# Antibody Fv variants against a Zn-ribbon domain-containing OB-fold protein

The starting design was an antibody Fv modelled on a Zn-ribbon domain-containing OB-fold protein.

Target: MASLTEALDHQPETGAFWDALAQGRFLLRHCRTCERAHWYPRAVCPHCAGTDTEWREASGKGRIYSYSISRTVQPQYAIAYVTLAEGPTMMTNIVDGDLERIAIDAAVELAPGHSVEGTALPVFRLMCLERDED

Starting design: VH: QVELVQSGAEVKKPGESLKISCKGSGYTFTNSGIGWVRQAPGKGLEWMGEIDLYKNEIEYSPSFQGQVTISADKSISTAYLQWSSLKASDTAMYYCAREHLVYMSLRYWGQGTLVTVSS VL: DIALTQPASVSGSPGQSITISCTGTHNDNANMPYVSWYQQHPGKAPKLMIYEVSKRRSGVSNRFSGSKSGNTASLTISGLQAEDEADYYCSSVDTFGGIYVFGGGTKLTVL

Predicted complex (target, then binder):
């Protein structure tokens, strides 16, 4: 879980994200100036430096862009870059699943997860969706 | 193998109610969405709304919000589109389509239900 | 509020390549990863040809290709054939709302 905790930097402006996540809701920050969502959910847009940004409730769905499975430690775990349906790619862990099903482009959804201190974390699990026939 | 079969054509008068159906088979019904698409005679395609059967959420196009009701009965793998009071302008072909919830495409289409509303 | 603009018609001769454009009204390139193209022959239901801008559905000829530049997506049909004569629709999705929008459609005539 080290990579996930390194990606999470608690700042005053992200309180709404953590409160929502504790209730199983996933928020993204959206810039009204450039029309892009962003991760990490800072108040200032990383794409255009604009300050006209807002919270939007996101789907909690995405696809695996890339992944790495650590098989030499127990319990084994997976780190993944996940491209969210809303556009941003984020680093996270893939949990609650058969590690053998992890693959590029596999569908994932927000899952329950907590740090050792009990703080909710944005972790993802494989979805059971039909693949396109392509 | 994946198939969406819609209820038959309807001829109705203004003010009447109507509920048309779309039955899915050959896939796990609850792992997808069902969208509804209108095509007025000689006109283009208009997305009306969807039901996300995985999350049990319904979304409507702003143009159709309050005009129709979308619903489903998961026990019989069937989605519905419903009007409480039809208008002549509701005359159109209505398609249901299976939506992929992550790739955001309408991959399988029903055969269409022609609804004719006239005095 | 996304609107998609397509030309009303295009035409080509057998063997030629043609391109159908689909232009969004918002400059929101990051949110247009879900452009799809549908083919509709008269009296038939639409058929998905291209999804996610450029991915071809299984069973669709490699004569069909999709691309995007800015807020304009394009469907290119090479080696035009008589059966390609149909109406073509693009679609896009507002991912936060899950709302699909279709373009107005393009009638392709094969001369």
């Amino acid at each position: 879980m080290a990579s996930l905790t390194e990606a999470l930097d608690h700042q005053p402006e992200t309180g709404a994200f953590w409160d929502a996540l504790a209730q199983g809701r996933f928020l993204l920050r959206h810039c009204r100036t450039c029309e892009r969502a962003h991760w990490y959910p800072r108040a200032v847009c990383p794409h255009c430096a604009g300050t006209d940004t807002e919270w939007r409730e996101a789907s909690g769905k995405g696809r695996i862009y890339s992944y790495s499975i650590s098989r030499t430690v127990q319990p084994q775990y997976a780190i993944a870059y996940v491209t969210l349906a809303e556009g941003p790619t984020m680093m996270t862990n893939i949990v609650d699943g058969d590690l053998e099903r992890i693959a590029i482009d596999a569908a994932v959804e927000l899952a329950p997860g907590h740090s050792v201190e009990g703080t909710a974390l944005p972790v993802f699990r494989l979805m059971c969706l039909e693949r396109d026939e392509d | 193998q994946v198939e969406l079969v819609q209820s038959g054509a309807e001829v109705k008068k203004p003010g009447e109610s109507l509920k048309i159906s779309c039955k899915g088979s050959g896939y796990t019904f609850t792992n997808s969405g069902i969208g509804w698409v209108r095509q007025a005679p000689g006109k283009g395609l208009e997305w009306m709304g969807e039901i996300d059967l995985y999350k049990n959420e319904i979304e409507y196009s702003p143009s159709f919000q309050g005009q129709v009701t979308i619903s489903a009965d998961k026990s019989i793998s069937t989605a519905y589109l419903q009007w409480s009071s039809l208008k002549a302008s509701d005359t159109a072909m209505y398609y249901c389509a299976r939506e992929h919830l992550v790739y955001m495409s309408l991959r399988y289409w029903g055969q269409g239900t022609l609804v004719t509303v006239s005095s | 509020d996304i609107a998609l603009t397509q030309p009303a018609s295009v035409s080509g001769s057998p063997g030629q390549s043609i391109t159908i454009s689909c232009t969004g009204t918002h400059n929101d390139n990051a949110n247009m990863p879900y452009v799809s193209w549908y083919q509709q022959h008269p009296g038939k239901a639409p058929k998905l040809m291209i999804y996610e801008v450029s991915k071809r559905r299984s069973g669709v000829s490699n004569r069909f290709s999709g691309s995007k530049s800015g807020n304009t997506a394009s469907l290119t049909i090479s080696g035009l054939q008589a059966e390609d004569e149909a109406d073509y629709y693009c679609s896009s999705v507002d991912t936060f709302g899950g709302i699909y929008v279709f373009g107005g459609g393009t009638k392709l005539t094969v001369l």

Residues are numbered sequentially along each chain. VH lay along the target's acidic C-terminal tail, Met127 to Asp134, and over the neighbouring strands bearing Lys61, Arg63 and Ala107. VL covered the target's Ala85 and Glu86 loop and a patch around Leu28 and Ala37. All structures and binding effects here were computed rather than measured, and may be mistaken.

## VH K55R

The predicted call on VH K55R was reduced binding. In CDR-H2, Lys55 had hydrogen-bonded to the backbone of target Ser59 and rested against target Lys61. Arginine kept the charge, but the design could not be placed reliably, so its contacts offered no explanation. The start remained the running best.

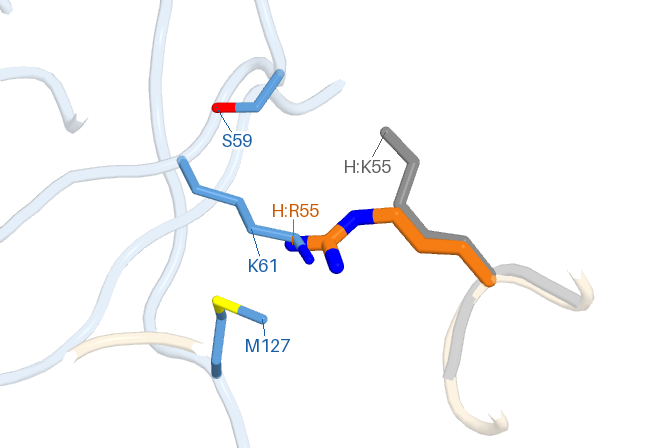
VH K55R laid onto the earlier pose, with the old side chain gray, the new one orange and target Ser59, Lys61 and Met127 blue. Dashes in these pictures mark polar contacts in a single prediction; only those that persist from model to model count as bonds in the text.

## VL K55H

For VL K55H, predicted binding to the target was lower. Lys55 in CDR-L2 had sat near target Arg63, positive beside positive. A mostly neutral histidine might have eased that repulsion, yet no dependable pose emerged and the cause of the loss was unclear.

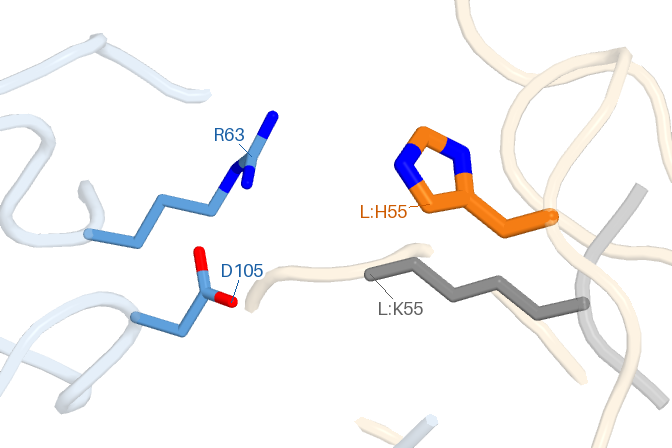
VL K55H with target Arg63 and Asp105.

## VL T95I

With VL T95I, modelled binding weakened. Thr95 in CDR-L3 had packed against target Ala85 and Glu86, whereas the isoleucine design had no settled placement. A larger, wholly nonpolar side chain may have fitted poorly beside the glutamate.

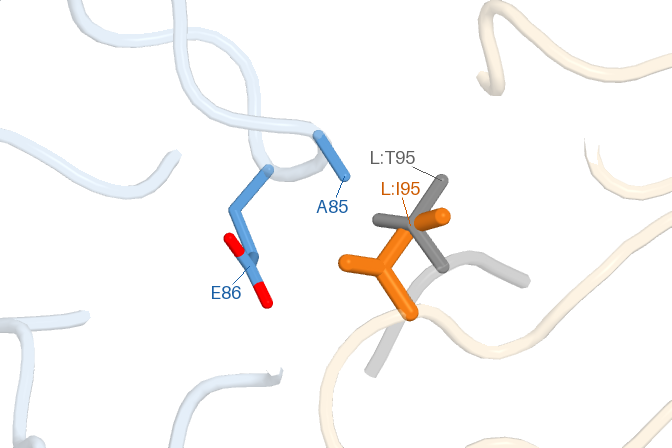
VL T95I with target Ala85 and Glu86.

## VL F96K

VL F96K was predicted to reduce binding. The CDR-L3 phenylalanine had lain against target Leu28, Ala37, Arg56, Ala58 and Glu86. With lysine the pose was uncertain, probably because a thin, charged chain could not replace a broad ring on this partly hydrophobic patch.

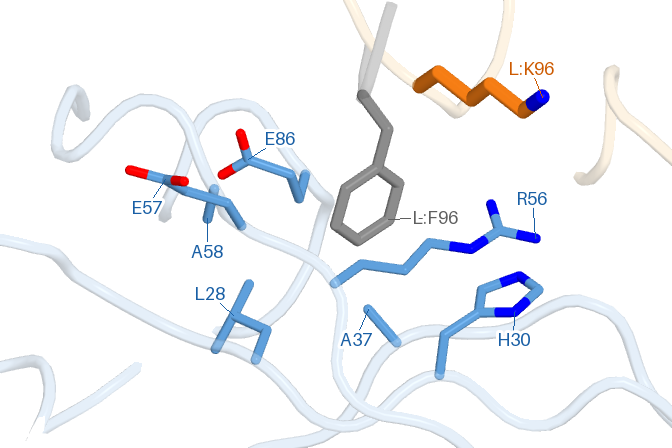
VL F96K laid onto the earlier pose, with target residues including Leu28, Ala37, Arg56 and Glu86.

## VH H100K

For VH H100K, computed binding was lower. His100 in CDR-H3 had hydrogen-bonded to the backbone of target Glu130. Lysine gave no trustworthy pose despite the acidic surroundings, suggesting that the ring's shape and bonding geometry mattered more than added charge.

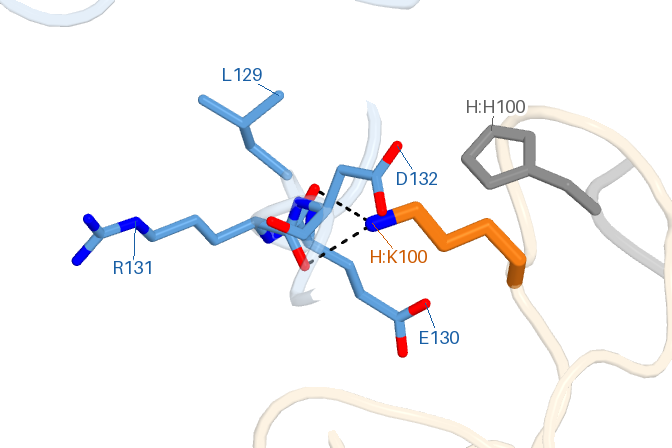
VH H100K with target Leu129 through Asp132.

## VH Y103W

With VH Y103W, predicted binding weakened. Tyr103 in CDR-H3 had leaned on target Arg63 and hydrogen-bonded to the backbone of target Asp105. Tryptophan is bulkier and lacks the hydroxyl, either of which might explain why this design could not be positioned with confidence.

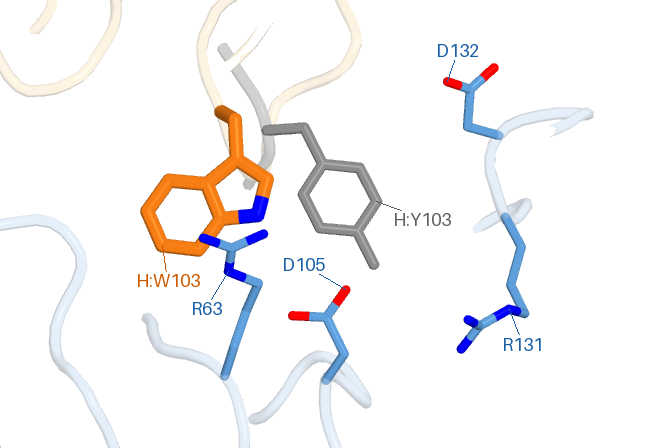
VH Y103W laid onto the earlier pose, with target Arg63, Asp105, Arg131 and Asp132.

## VH S105N

The predicted call on VH S105N was enhanced binding. Ser105 in CDR-H3 had made no consistent contact, while asparagine just reached target Asp132. The longer amide may have offered the carboxylate a polar partner, though so light a contact was thin evidence. This design became the running best.

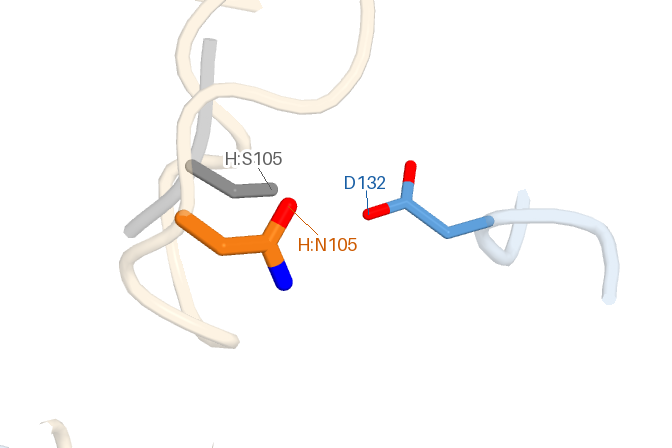
VH S105N with target Asp132.

## VH K55R on the S105N background

For VH K55R, now alongside VH Asn105, predicted binding was higher. Arginine kept lysine's hydrogen bond to the target Ser59 backbone and its packing against the like-charged target Lys61. It added a salt bridge to target Glu109, against which VH Tyr54 no longer packed. The guanidinium's longer reach plausibly helped, but the same substitution had fared worse on the start, so the benefit apparently depended on context. The running best now carried both substitutions.

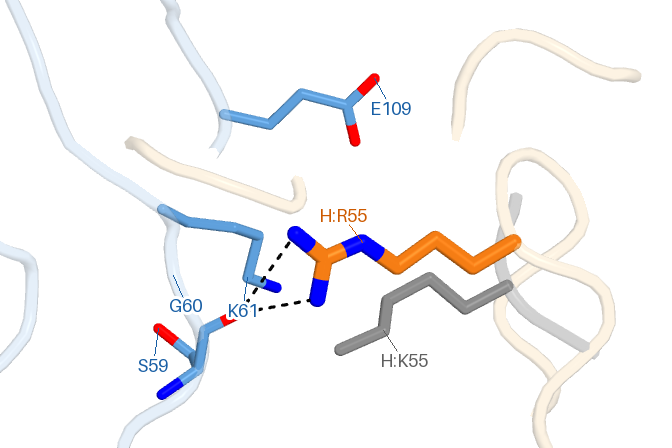
VH K55R with target Ser59, Gly60, Lys61 and Glu109.

## VH R107E

With VH R107E, modelled binding weakened sharply. Arg107 in CDR-H3 had packed against target Asp132 and hydrogen-bonded to its backbone. Glutamate left no reliable pose, probably because it brought negative charge up to target Asp132, Glu133 and Asp134.

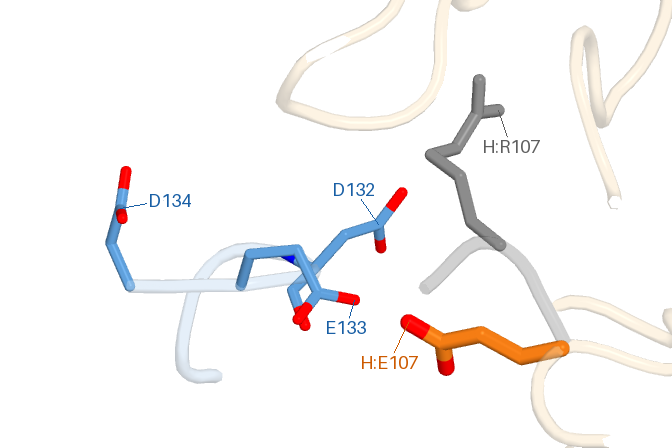
VH R107E with target Asp132, Glu133 and Asp134.

## VH R55L

VH R55L was predicted to reduce binding. Leucine gave up arginine's bonds to target Ser59 and Glu109, and lay against target Lys61, Gly62, Arg63 and Ala85 in a shifted pose. VH Tyr54 gained contacts with target Lys61, Ala107 and Val108, but VH Tyr27 lost target Glu130, and VH Asn31 lost target Cys128 and Leu129. The new packing apparently did not repay the lost polar bonds and looser hold on the tail.

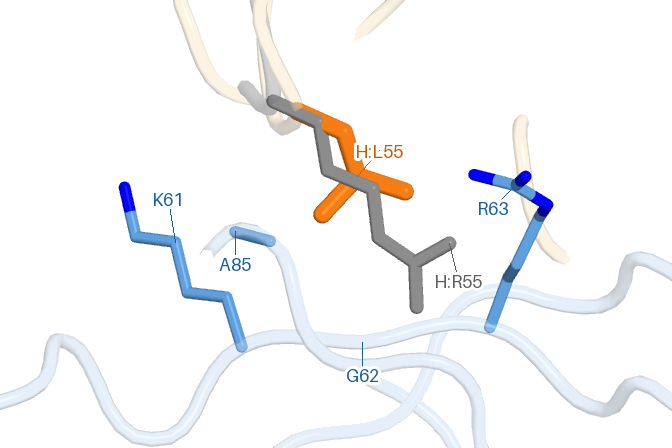
VH R55L, the old binder laid onto the new pose, with target Lys61, Gly62, Arg63 and Ala85.

## VH R98G

For VH R98G, computed binding was far lower. Arg98, at the base of CDR-H3, had rested against target Glu130. Glycine removed a long, positive side chain beside that acid and may also have loosened the loop. No convincing pose remained.

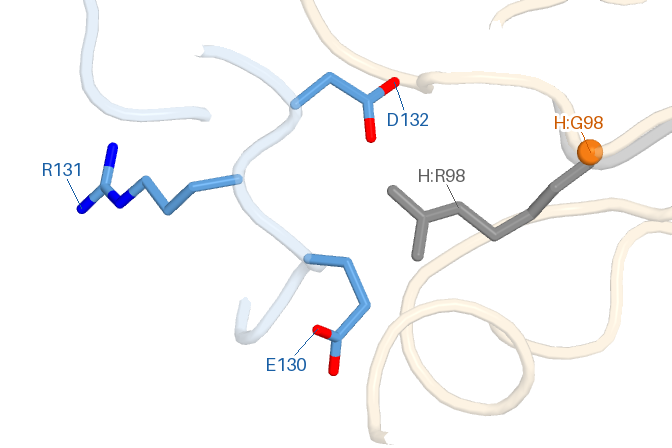
VH R98G laid onto the earlier pose, with target Glu130, Arg131 and Asp132.

## VL Y34M

With VL Y34M, predicted binding weakened greatly. Tyr34 in CDR-L1 had both packed against target Ala85 and hydrogen-bonded to its backbone. The methionine design's placement was uncertain, plausibly because it lacked the rigid ring and hydroxyl that served those two roles.

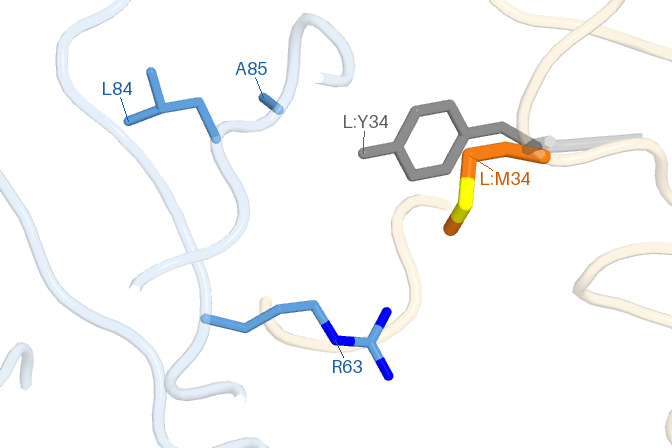
VL Y34M laid onto the earlier pose, with target Arg63, Leu84 and Ala85.

## VH V102T

The predicted call on VH V102T was greatly reduced binding. Val102 in CDR-H3 had nestled among target Lys61, Arg63, Ala107 and Leu129. Threonine is nearly the same size, yet gave no dependable pose. The likely cost was burying a hydroxyl where a methyl group had packed.

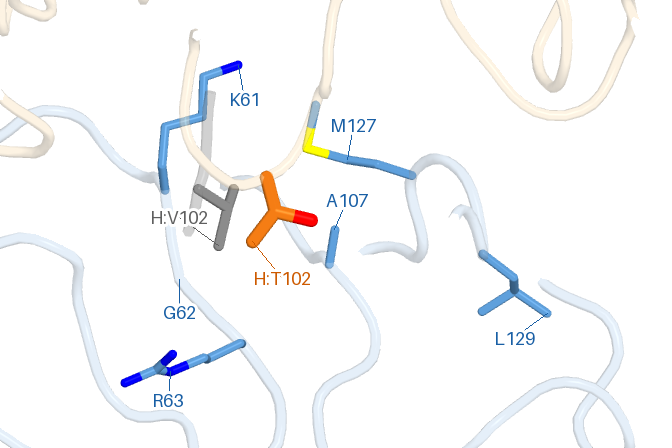
VH V102T with target residues including Lys61, Arg63, Ala107 and Leu129.

## VL P33H

For VL P33H, predicted binding was higher. Neither proline nor histidine at this CDR-L1 position touched the target consistently. Elsewhere, VL Arg57 gained a salt bridge to target Asp134, and VL Asn29 lost its packing against target Arg36. Replacing proline may have let the loop settle differently, but the contacts did not establish a cause. The substitution joined the running best.

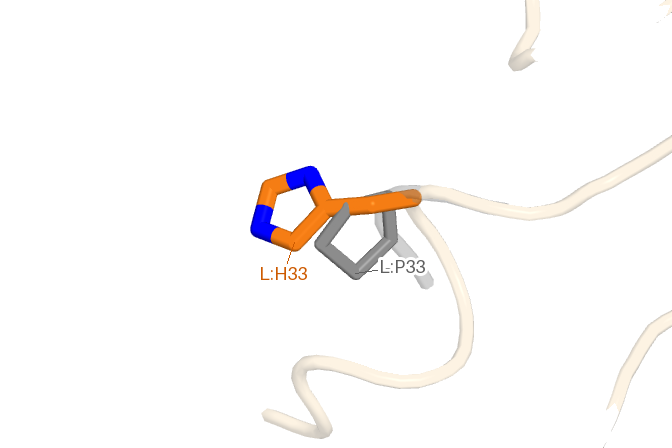
VL P33H, with no target residue close enough to draw.

## VH R98Y

With VH R98Y, modelled binding weakened sharply. Arg98 had packed against target Glu130 and hydrogen-bonded to the target Arg131 backbone, whereas tyrosine made no lasting contact. VH Tyr27 and Thr28 also lost their hold on Glu130. New bonds from VH Asp52 to target Lys61 and from VL Tyr51 to target Asp134 did not compensate. Together with the glycine result, this suggested a need for arginine's charge and reach that bulk could not meet.

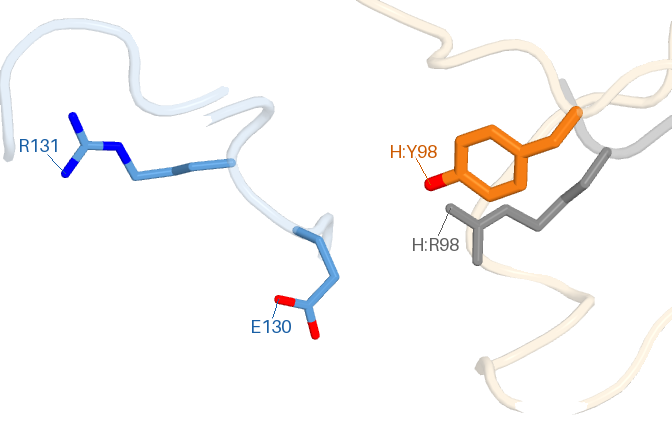
VH R98Y with target Glu130 and Arg131.

## VH N105Y

VH N105Y was predicted to reduce binding greatly. In the running best, Asn105 hydrogen-bonded to target Asp132, while the tyrosine design could not be placed reliably. Size may explain the series: serine too short to reach, asparagine long enough, and tyrosine too bulky.

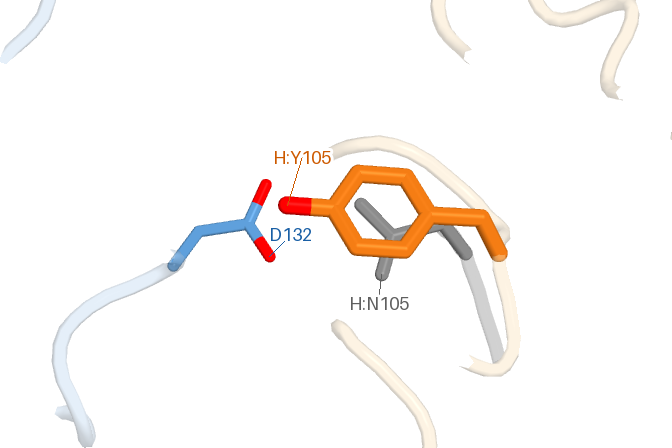
VH N105Y laid onto the earlier pose, with target Asp132.

## VH R107S

For VH R107S, computed binding was far lower. By now Arg107 formed salt bridges with target Asp132 and Asp134, packed against Asp132 and Glu133, and retained its backbone hydrogen bond. Serine left the pose unresolved. Since a neutral residue also fared badly, the earlier glutamate result probably reflected the loss of arginine as well as repulsion.

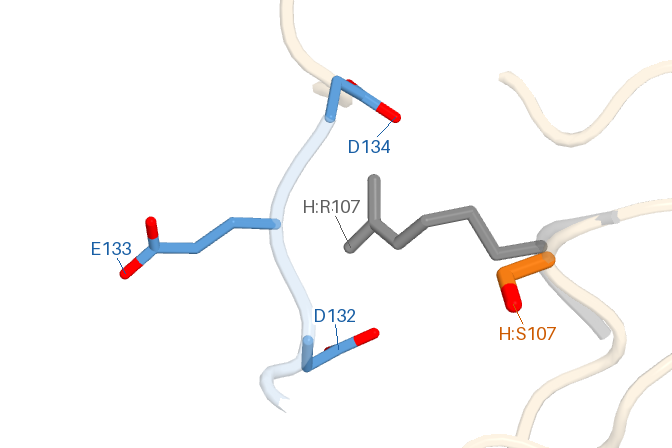
VH R107S laid onto the earlier pose, with target Asp132, Glu133 and Asp134.

## VH S105N, VH K55R and VL P33H together

The best design overall carried these three substitutions. Its predicted binding was far better than the start's, although confidence in the modelled interface was only moderate.

Final design: VH: QVELVQSGAEVKKPGESLKISCKGSGYTFTNSGIGWVRQAPGKGLEWMGEIDLYRNEIEYSPSFQGQVTISADKSISTAYLQWSSLKASDTAMYYCAREHLVYMNLRYWGQGTLVTVSS VL: DIALTQPASVSGSPGQSITISCTGTHNDNANMHYVSWYQQHPGKAPKLMIYEVSKRRSGVSNRFSGSKSGNTASLTISGLQAEDEADYYCSSVDTFGGIYVFGGGTKLTVL

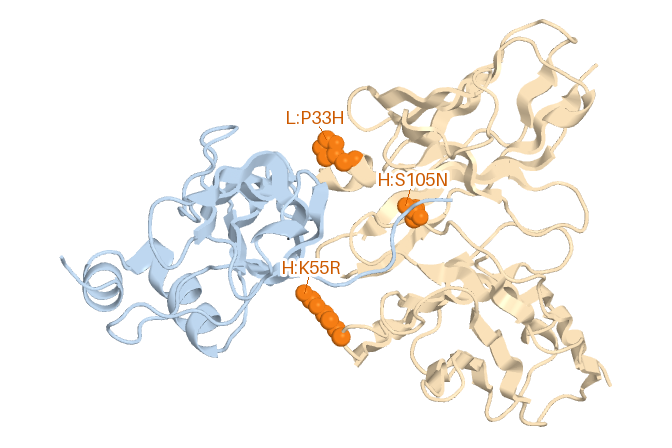
The whole final complex, with the target pale blue, the binder pale orange and the side chains from VH K55R, VH S105N and VL P33H as orange spheres.

## What this target wants from a binder

The predictions favored positive and hydrogen-bonding side chains along the target's acidic tail. VH Arg98 and His100 met Glu130, helped by CDR-H1, while the compact amide of VH Asn105 met Asp132 and VH Arg107 bridged Asp132 and Asp134. On the target's strands, they favored a small hydrophobe at VH 102, tyrosine at VH 103 against Arg63 and, once VH Asn105 was present, arginine at VH 55 reaching Glu109.

In VL, they favored aromatic Tyr34 at target Ala85, Phe96 on the target's Leu28 and Ala37 patch, and small, polar Thr95 beside target Glu86. Histidine was preferred to proline at VL 33, apparently indirectly.

The changes most worth avoiding, by predicted cost, were replacing VH Arg98, VH Arg107 or VL Tyr34, making VH 102 polar, and putting a large ring at VH 105.